Designing a minibinder against an AfsR/SARP family regulator

The target was an AfsR/SARP family transcriptional regulator from Actinomadura, possibly a single domain of the full protein. Its site was a mostly helical surface with adjoining loops, and the binder was an 89-residue miniprotein. All structures and binding effects here were computed and would need confirming by experiment.

Target sequence: MAGLEFRLFGPLEVADATGRILDLGVRKQRALAAMLATEPGRVVSLDRLVEELWEGDPPAGATRTLQAYIAHLRRVLEPDRPPRTPPATLLTRDPGYLLAVAPGQVDLERFAAGAAEGRAALARGAHREALAALDRALELWRG

Starting binder: EREERFVEAFAEFFRDLDRLLDDDGGFSDHFYAAFEPIFPLLRQLKPLIRAEAEGDVDRRDILELLEFLDFFLGRVVIRMRFRARRRRR

The predicted pose of the binder on its target:
């Protein structure tokens, strides 16, 4: 486990293994990270990232700017990665990029899992287990 | 009676979510706003689960509400994934 925690419930935060909040940069860089974190382990196409970041009206050079944002996020997410070594967290995967983190590293995925656990427990009549699962899901909200 | 009010609140939240996702700016701001109202609804499920344990509420009704939450989460994810291509008002 890389130790990063992506927090989407509230203003976007990414915490490292020590609990410190990483400086992801400007609004579009934070939005890029959030988009990737809603699909952990899945490729998000370059075309879709450009469309979303510029709300359907990308400027000339948008792709180059997006690539610079990716490079910045890689430095932030893996600050100890040696130069010219392959990234391990934010991967290039044609036709786009992939955030290689486990579902447990993203609060949205933990929330979805907690809700599913609560439902399954209730279907079995395990009321204490159901309530505990919902409590854990509710604790993910930072607002 | 409590179920009806829960369903009404949930339906109203669902309509507001659609408007919010259409009208707001960047992706991350929409995501935060979309989930803020869900947590009060989840808190209402806890007393319903307790009432079901005591026999006062049918388990199937609570399971249906949880299925609706799962549908809602899927819709939010799909909406955010396809916002730019699926023009809404």
């Amino acid at each position: 486990m890389a130790g990063l925690e992506f927090r989407l419930f509230g203003p976007l935060e990414v915490a490292d293994a020590t609990g410190r909040i990483l400086d992801l940069g400007v609004r579009k860089q934070r939005a890029l990270a959030a988009m990737l974190a809603t699909e952990p382990g899945r490729v998000v196409s370059l075309d879709r990232l450009v469309e979303e970041l510029w709300e359907g009206d990308p400027p000339a050079g948008a792709t180059r700017t997006l690539q610079a944002y990716i490079a910045h996020l890689r430095r932030v997410l893996e600050p100890d990665r040696p130069p010219r070594t392959p990234p391990a967290t934010l991967l290039t995967r044609d036709p786009g990029y992939l955030l290689a983190v486990a579902p447990g590293q993203v609060d949205l995925e933990r929330f979805a899992a907690g809700a599913a656990e609560g439902r399954a427990a209730l279907a079995r009549g395990a009321h204490r287990e159901a309530l505990a699962a919902l409590d854990r899901a509710l604790e993910l909200w930072r607002g | 009676e409590r179920e009806e009010r829960f369903v009404e609140a949930f339906a109203e939240f669902f309509r507001d979510l659609d408007r919010l996702l259409d009208d707001d700016g960047g992706f991350s701001d929409h995501f935060y706003a979309a989930f803020e109202p869900i947590f009060p609804l989840l808190r209402q499920l806890k007393p319903l689960i307790r009432a079901e344990a005591e026999g006062d509420v049918d388990r199937r009704d609570i399971l249906e509400l949880l299925e609706f939450l799962d549908f809602f989460l899927g819709r939010v994810v799909i909406r955010m994934r396809f916002r730019a291509r699926r023009r809404r008002r």

The first variant combined E52->N in binder helix 2 with L66->F in helix 3. The starting design had no reliable pose, so neither old residue had known contacts. Benchmarked against it, the variant ranked far higher for predicted binding, and both changes were kept. N52 hydrogen-bonded to target H127, while F66 lay against target G118, R119, L122 and L134. Glycine leaves room for a ring, which may have anchored the pose, though neither change was tried alone.

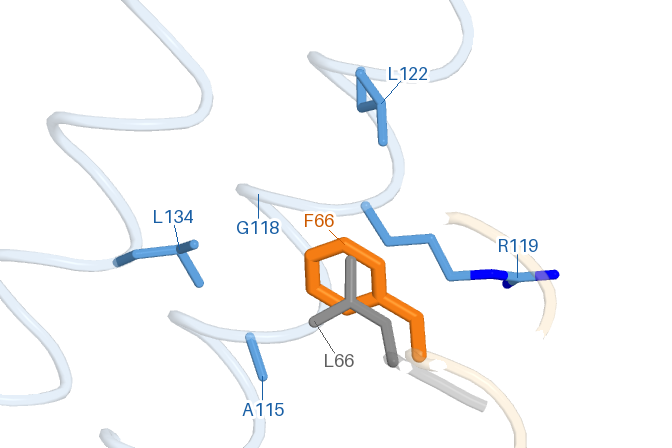
L66->F, with the old side chain gray, the new one orange, and target A115, G118, R119, L122 and L134 blue. Throughout, dashed lines are the polar contacts of just the one model drawn; only those that persist from model to model count as bonds in the text.

A53->E replaced a helix 2 alanine touching target H127. If tested, it was expected to come out ahead of the best design so far, and it was kept. E53 also touched H127, and binder F31, V77 and R81 gained contacts with target A34, L108 and T38, respectively. The local contact did little to explain the gain.

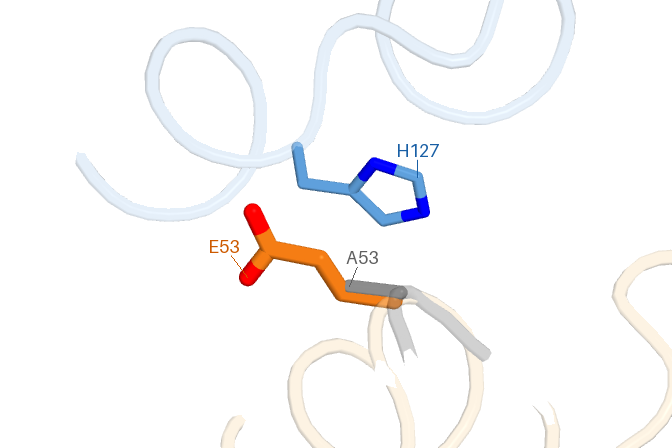
A53->E beside target H127.

Next came F39->V, E67->M and F82->L. Binder F39, in helix 2, had touched target F9, F111, L138 and W141; E67, in helix 3, formed a salt bridge with target R119; and loop residue F82 grazed target R48 and E52. The prediction was a probable wash, and none was kept. V39 retained only F9 and W141, M67 skimmed R119, and L82 lost steady contact. New contacts elsewhere, including binder K46 with target D135, may have compensated.

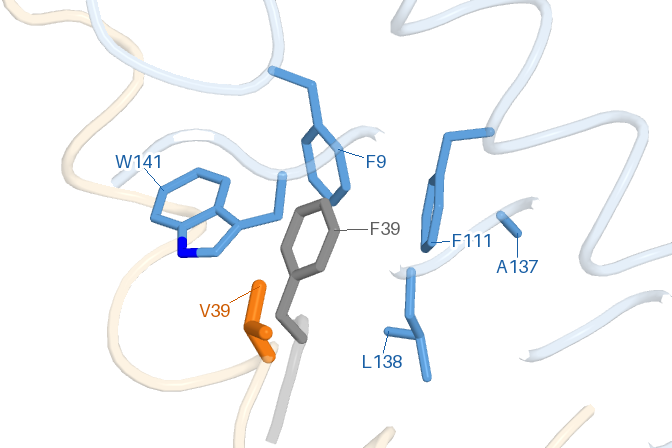
F39->V among target F9, F111, L138 and W141.

R81->I replaced a helix 3 arginine that hydrogen-bonded to the target's T38 backbone and paired with its E39, despite lying near its like-charged R42. The computed outcome, relative to the best design so far, was a loss, and R81 stayed. I81 still touched E39, but a hydrocarbon side chain can make neither polar interaction, which probably explained the cost.

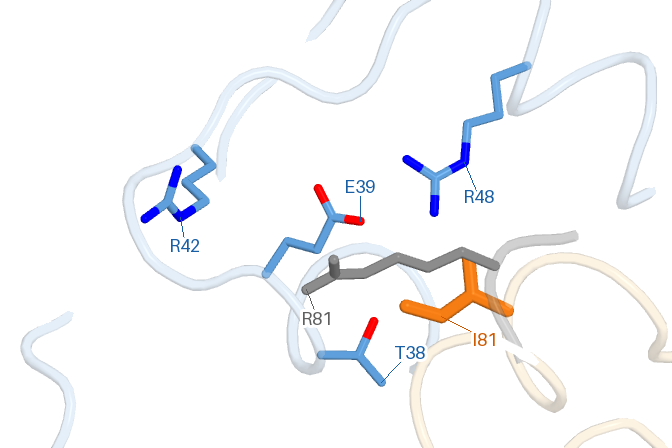
R81->I near target T38, E39, R42 and R48.

F66->V and R81->H altered both the binder's ring beside target G118 and its arginine at target T38 and E39. The variant ranked far below the best design so far for predicted binding and was dropped. No reliable pose remained. Valine fills less space and histidine has less reach, so either could have contributed.

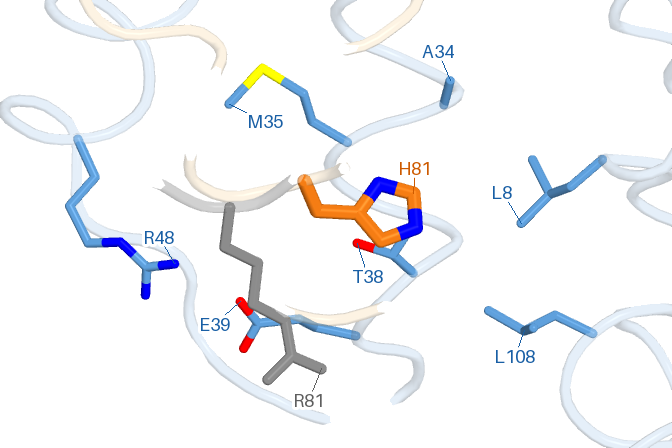
R81->H, overlaid on the earlier pose, near target T38, E39 and R48.

F27->A, E53->A and V77->I changed a binder loop residue touching target A34 and M35, the helix 2 glutamate at target H127, and a helix 3 valine on target L108. The variant was expected to finish behind the best design so far and was discarded. A27 only brushed target R27, while A53 and I77 kept their partners. Undoing the earlier gain at 53 was a plausible cause, as was losing the ring.

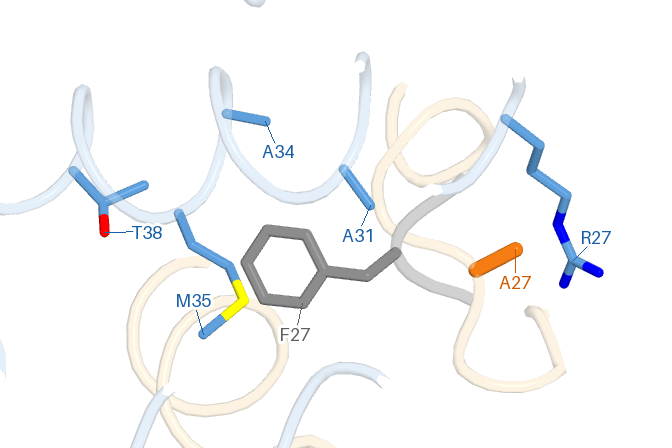
F27->A near target R27, A31, A34, M35 and T38.

L73->W and F82->Y replaced a helix 3 leucine on target F111 and A112 and the loop residue grazing target R48 and E52. The prediction was a probable improvement, and both were carried forward. W73 added target F9 and L108 to the leucine's partners, although binder V77 left L108, and Y82 hydrogen-bonded to R48. Broader hydrophobic coverage and the added hydroxyl could both have helped.

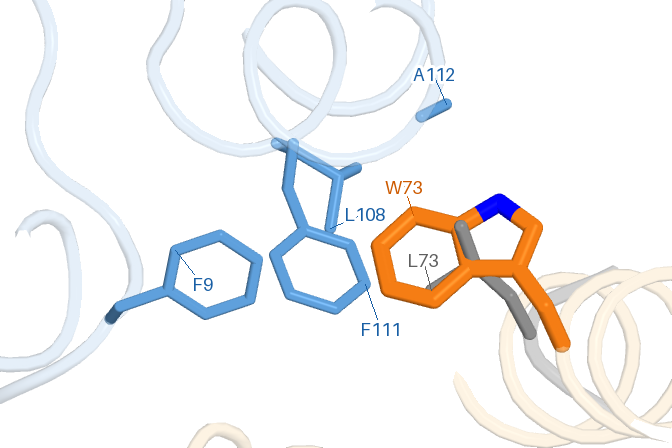
L73->W against target F9, L108, F111 and A112.

F27->I and F66->L exchanged two binder rings, one by then on target A31, A34, M35 and T38, the other beside target G118 and L122. The computed outcome was a large loss, and neither was kept. The pose became uncertain, as in every design without F66, suggesting that this ring mattered, although it was never changed alone.

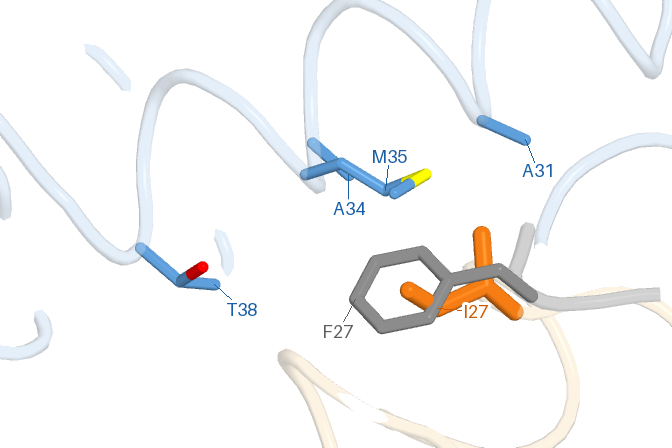
F27->I beside target A31, A34, M35 and T38.

F39->W and W73->L changed two binder aromatics that both touched target F9 and F111. Against the best design so far, the pair ranked lower for predicted binding and was dropped. W39 kept the same partners, but L73 gave up target F9 and L108, and binder I38 and L42 lost target F111 and L134, respectively. Reduced coverage at 73 or crowding at 39 may have been responsible.

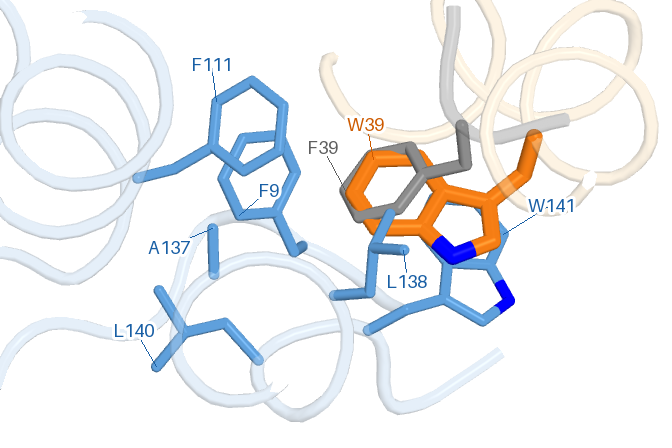
F39->W among target F9, F111, L138 and W141.

Y32->H, R43->W and L45->T all fell in binder helix 2. Y32 had covered target F9, G10, P11, W141 and G143, R43 touched target L138, and L45 skimmed target L134. If tested, the variant was expected to trail the best design so far by a wide margin, and it was set aside. H32 hydrogen-bonded to the G10 backbone but lost F9, P11 and G143, while W43 and T45 kept their partners. The smaller, more polar ring was a likely cause.

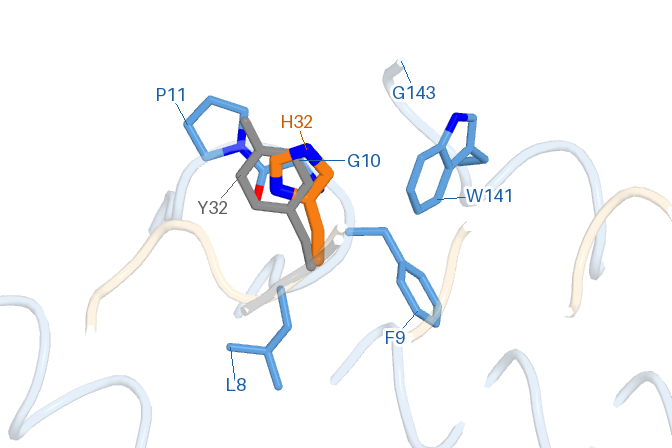
Y32->H near target F9, G10, P11, W141 and G143.

F35->T and L63->Y replaced a helix 2 ring on target F9 and L108 and a helix 3 leucine on target R119, L122 and A123. The prediction was a probable large impairment, and neither was kept. No dependable pose was found. Threonine may have left a hydrophobic gap, or tyrosine may have been too bulky.

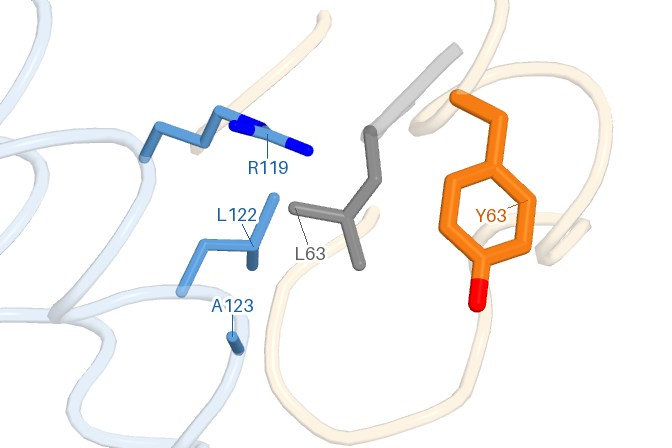
L63->Y, overlaid on the earlier pose, beside target R119, L122 and A123.

F27->Q, E36->L and L63->F changed the binder's loop ring on target A34 and M35, a helix 2 glutamate on target W141, and the leucine by target A123. The computed outcome was a large loss, and the variant was discarded. Q27 touched only target R27. L36 and F63 kept their partners, but binder F39 lost target F9 and F111, suggesting that the interface had shifted.

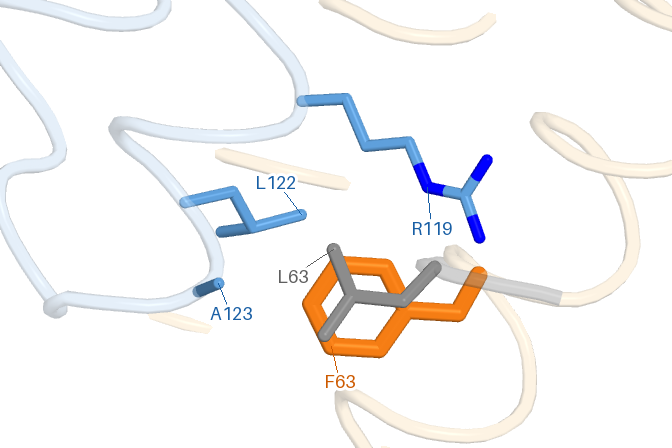
L63->F beside target R119, L122 and A123.

S28->D and E53->L replaced a loop serine grazing target R27 and the glutamate on target H127. The variant ranked about equally with the best design so far for predicted binding and was not adopted. Contacts were unchanged, so position 53 apparently did not require a charge.

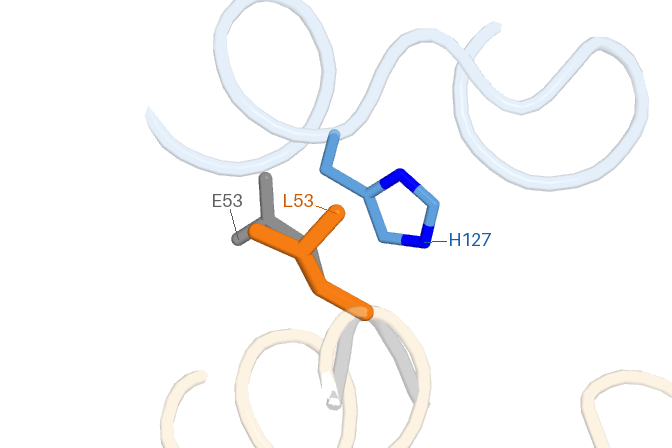
E53->L beside target H127.

F27->R and R59->I changed the loop ring on target A34 and M35 and a helix 3 arginine on target L122 and A123. The pair was expected to finish about level with the best design so far and was not kept. R27 of the binder made no steady contact, and I59 retained only L122. The ring therefore seemed dispensable, unless isoleucine offset its loss.

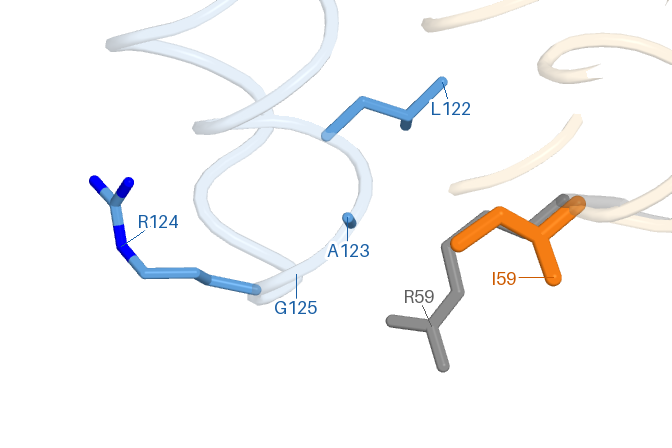
R59->I near target L122, A123, R124 and G125.

F31->I, E36->D and E53->D shrank helix 2 residues touching, respectively, target L8 and A34, W141, and H127. The prediction was a probable wash, and none was kept. I31 and D36 made only glancing contacts, while D53 gained a hydrogen bond to H127. Small gains and losses may have cancelled.

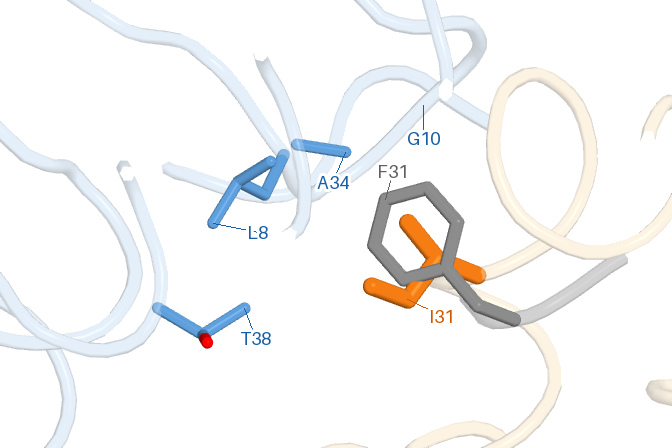
F31->I near target L8, G10, A34 and T38.

E36->L and A84->R replaced the glutamate on target W141 and a loop alanine that touched target E51, E52 and E55, with a backbone hydrogen bond to E52. The computed outcome was a loss, and both were dropped. R84 formed a salt bridge with E55 but left E51 and E52. L36 stayed on W141, which binder Y32 lost. An exposed salt bridge may have been too little compensation.

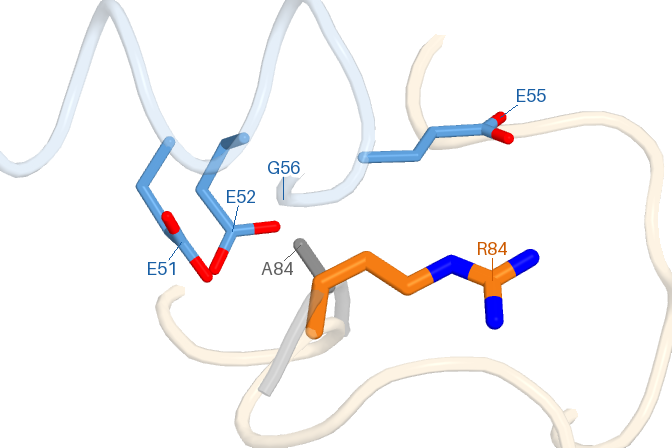
A84->R near target E51, E52 and E55.

R83->G replaced a loop arginine with a backbone hydrogen bond to target E52 and a salt bridge to target E55. Benchmarked against the best design so far, it ranked about equally for predicted binding and was not adopted. G83 merely brushed E52, so those interactions apparently contributed little.

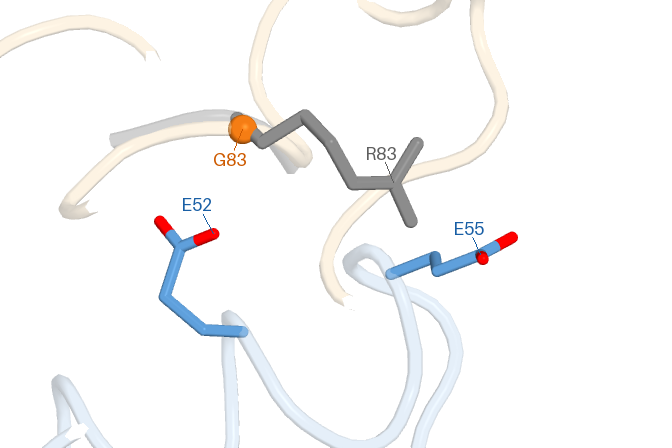
R83->G near target E52 and E55.

F27->W, A33->R and L69->F changed the loop ring on target A31, A34, M35 and T38, plus residues in helices 2 and 3 that had no steady target contact. If tested, the variant was expected to come out ahead of the best design so far, and all were kept. W27 retained A34, M35 and T38 and hydrogen-bonded to target E52, F69 reached target F111 and A115, and R33 made no steady contact. The new rings plausibly drove the gain, which came despite binder R81 losing its salt bridge.

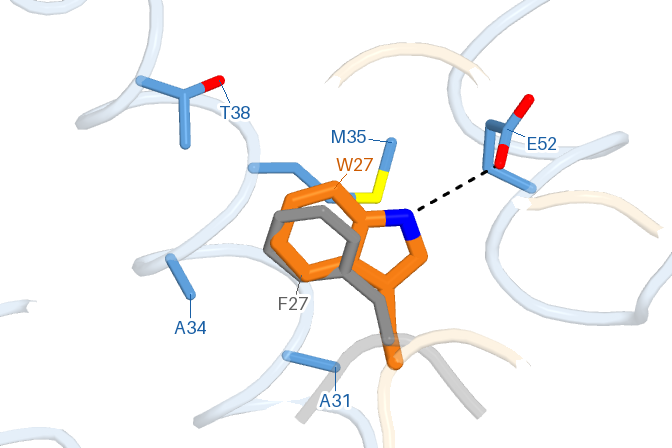
F27->W beside target A31, A34, M35, T38 and E52.

That variant was the best overall, with a confidently modelled interface and far better predicted binding than the start. It carried F27->W, A33->R, E52->N, A53->E, L66->F, L69->F, L73->W and F82->Y.

Final binder: EREERFVEAFAEFFRDLDRLLDDDGGWSDHFYRAFEPIFPLLRQLKPLIRANEEGDVDRRDILELFEFFDFFWGRVVIRMRYRARRRRR

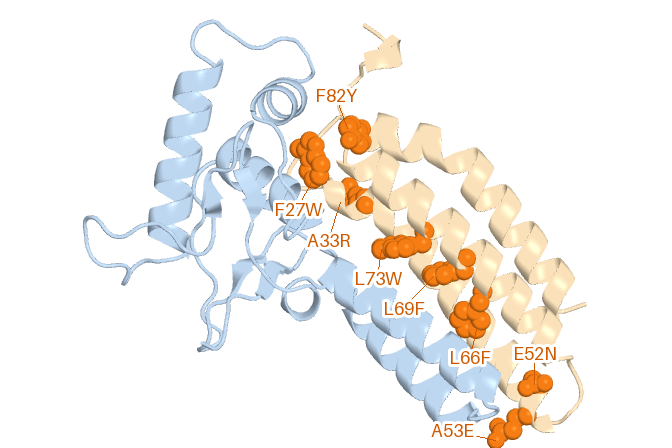
The final complex, with the target pale blue, the binder pale orange, and side chains that differ from the start as orange spheres.

The predictions favored broad aromatic coverage of this target: binder F66 beside target G118 and L122, W73 and F69 around target F111, and Y32 and F35 around target F9. Binder F39 and L42 filled out this hydrophobic face, though valine at 39 was tolerated in combination. At the edges, the favored residues were binder W27 near target M35 and E52, R81 at the target's T38 backbone, and N52 at target H127, with something larger than alanine at 53. Most of these preferences were inferred from combined changes.

The predictions argued against isoleucine at binder position 81 and against variants that shrank 32, 35, 66 or 73, put a ring at 63, or put leucine at 36. Salt bridges from the binder's tail to target E55 offered little apparent benefit.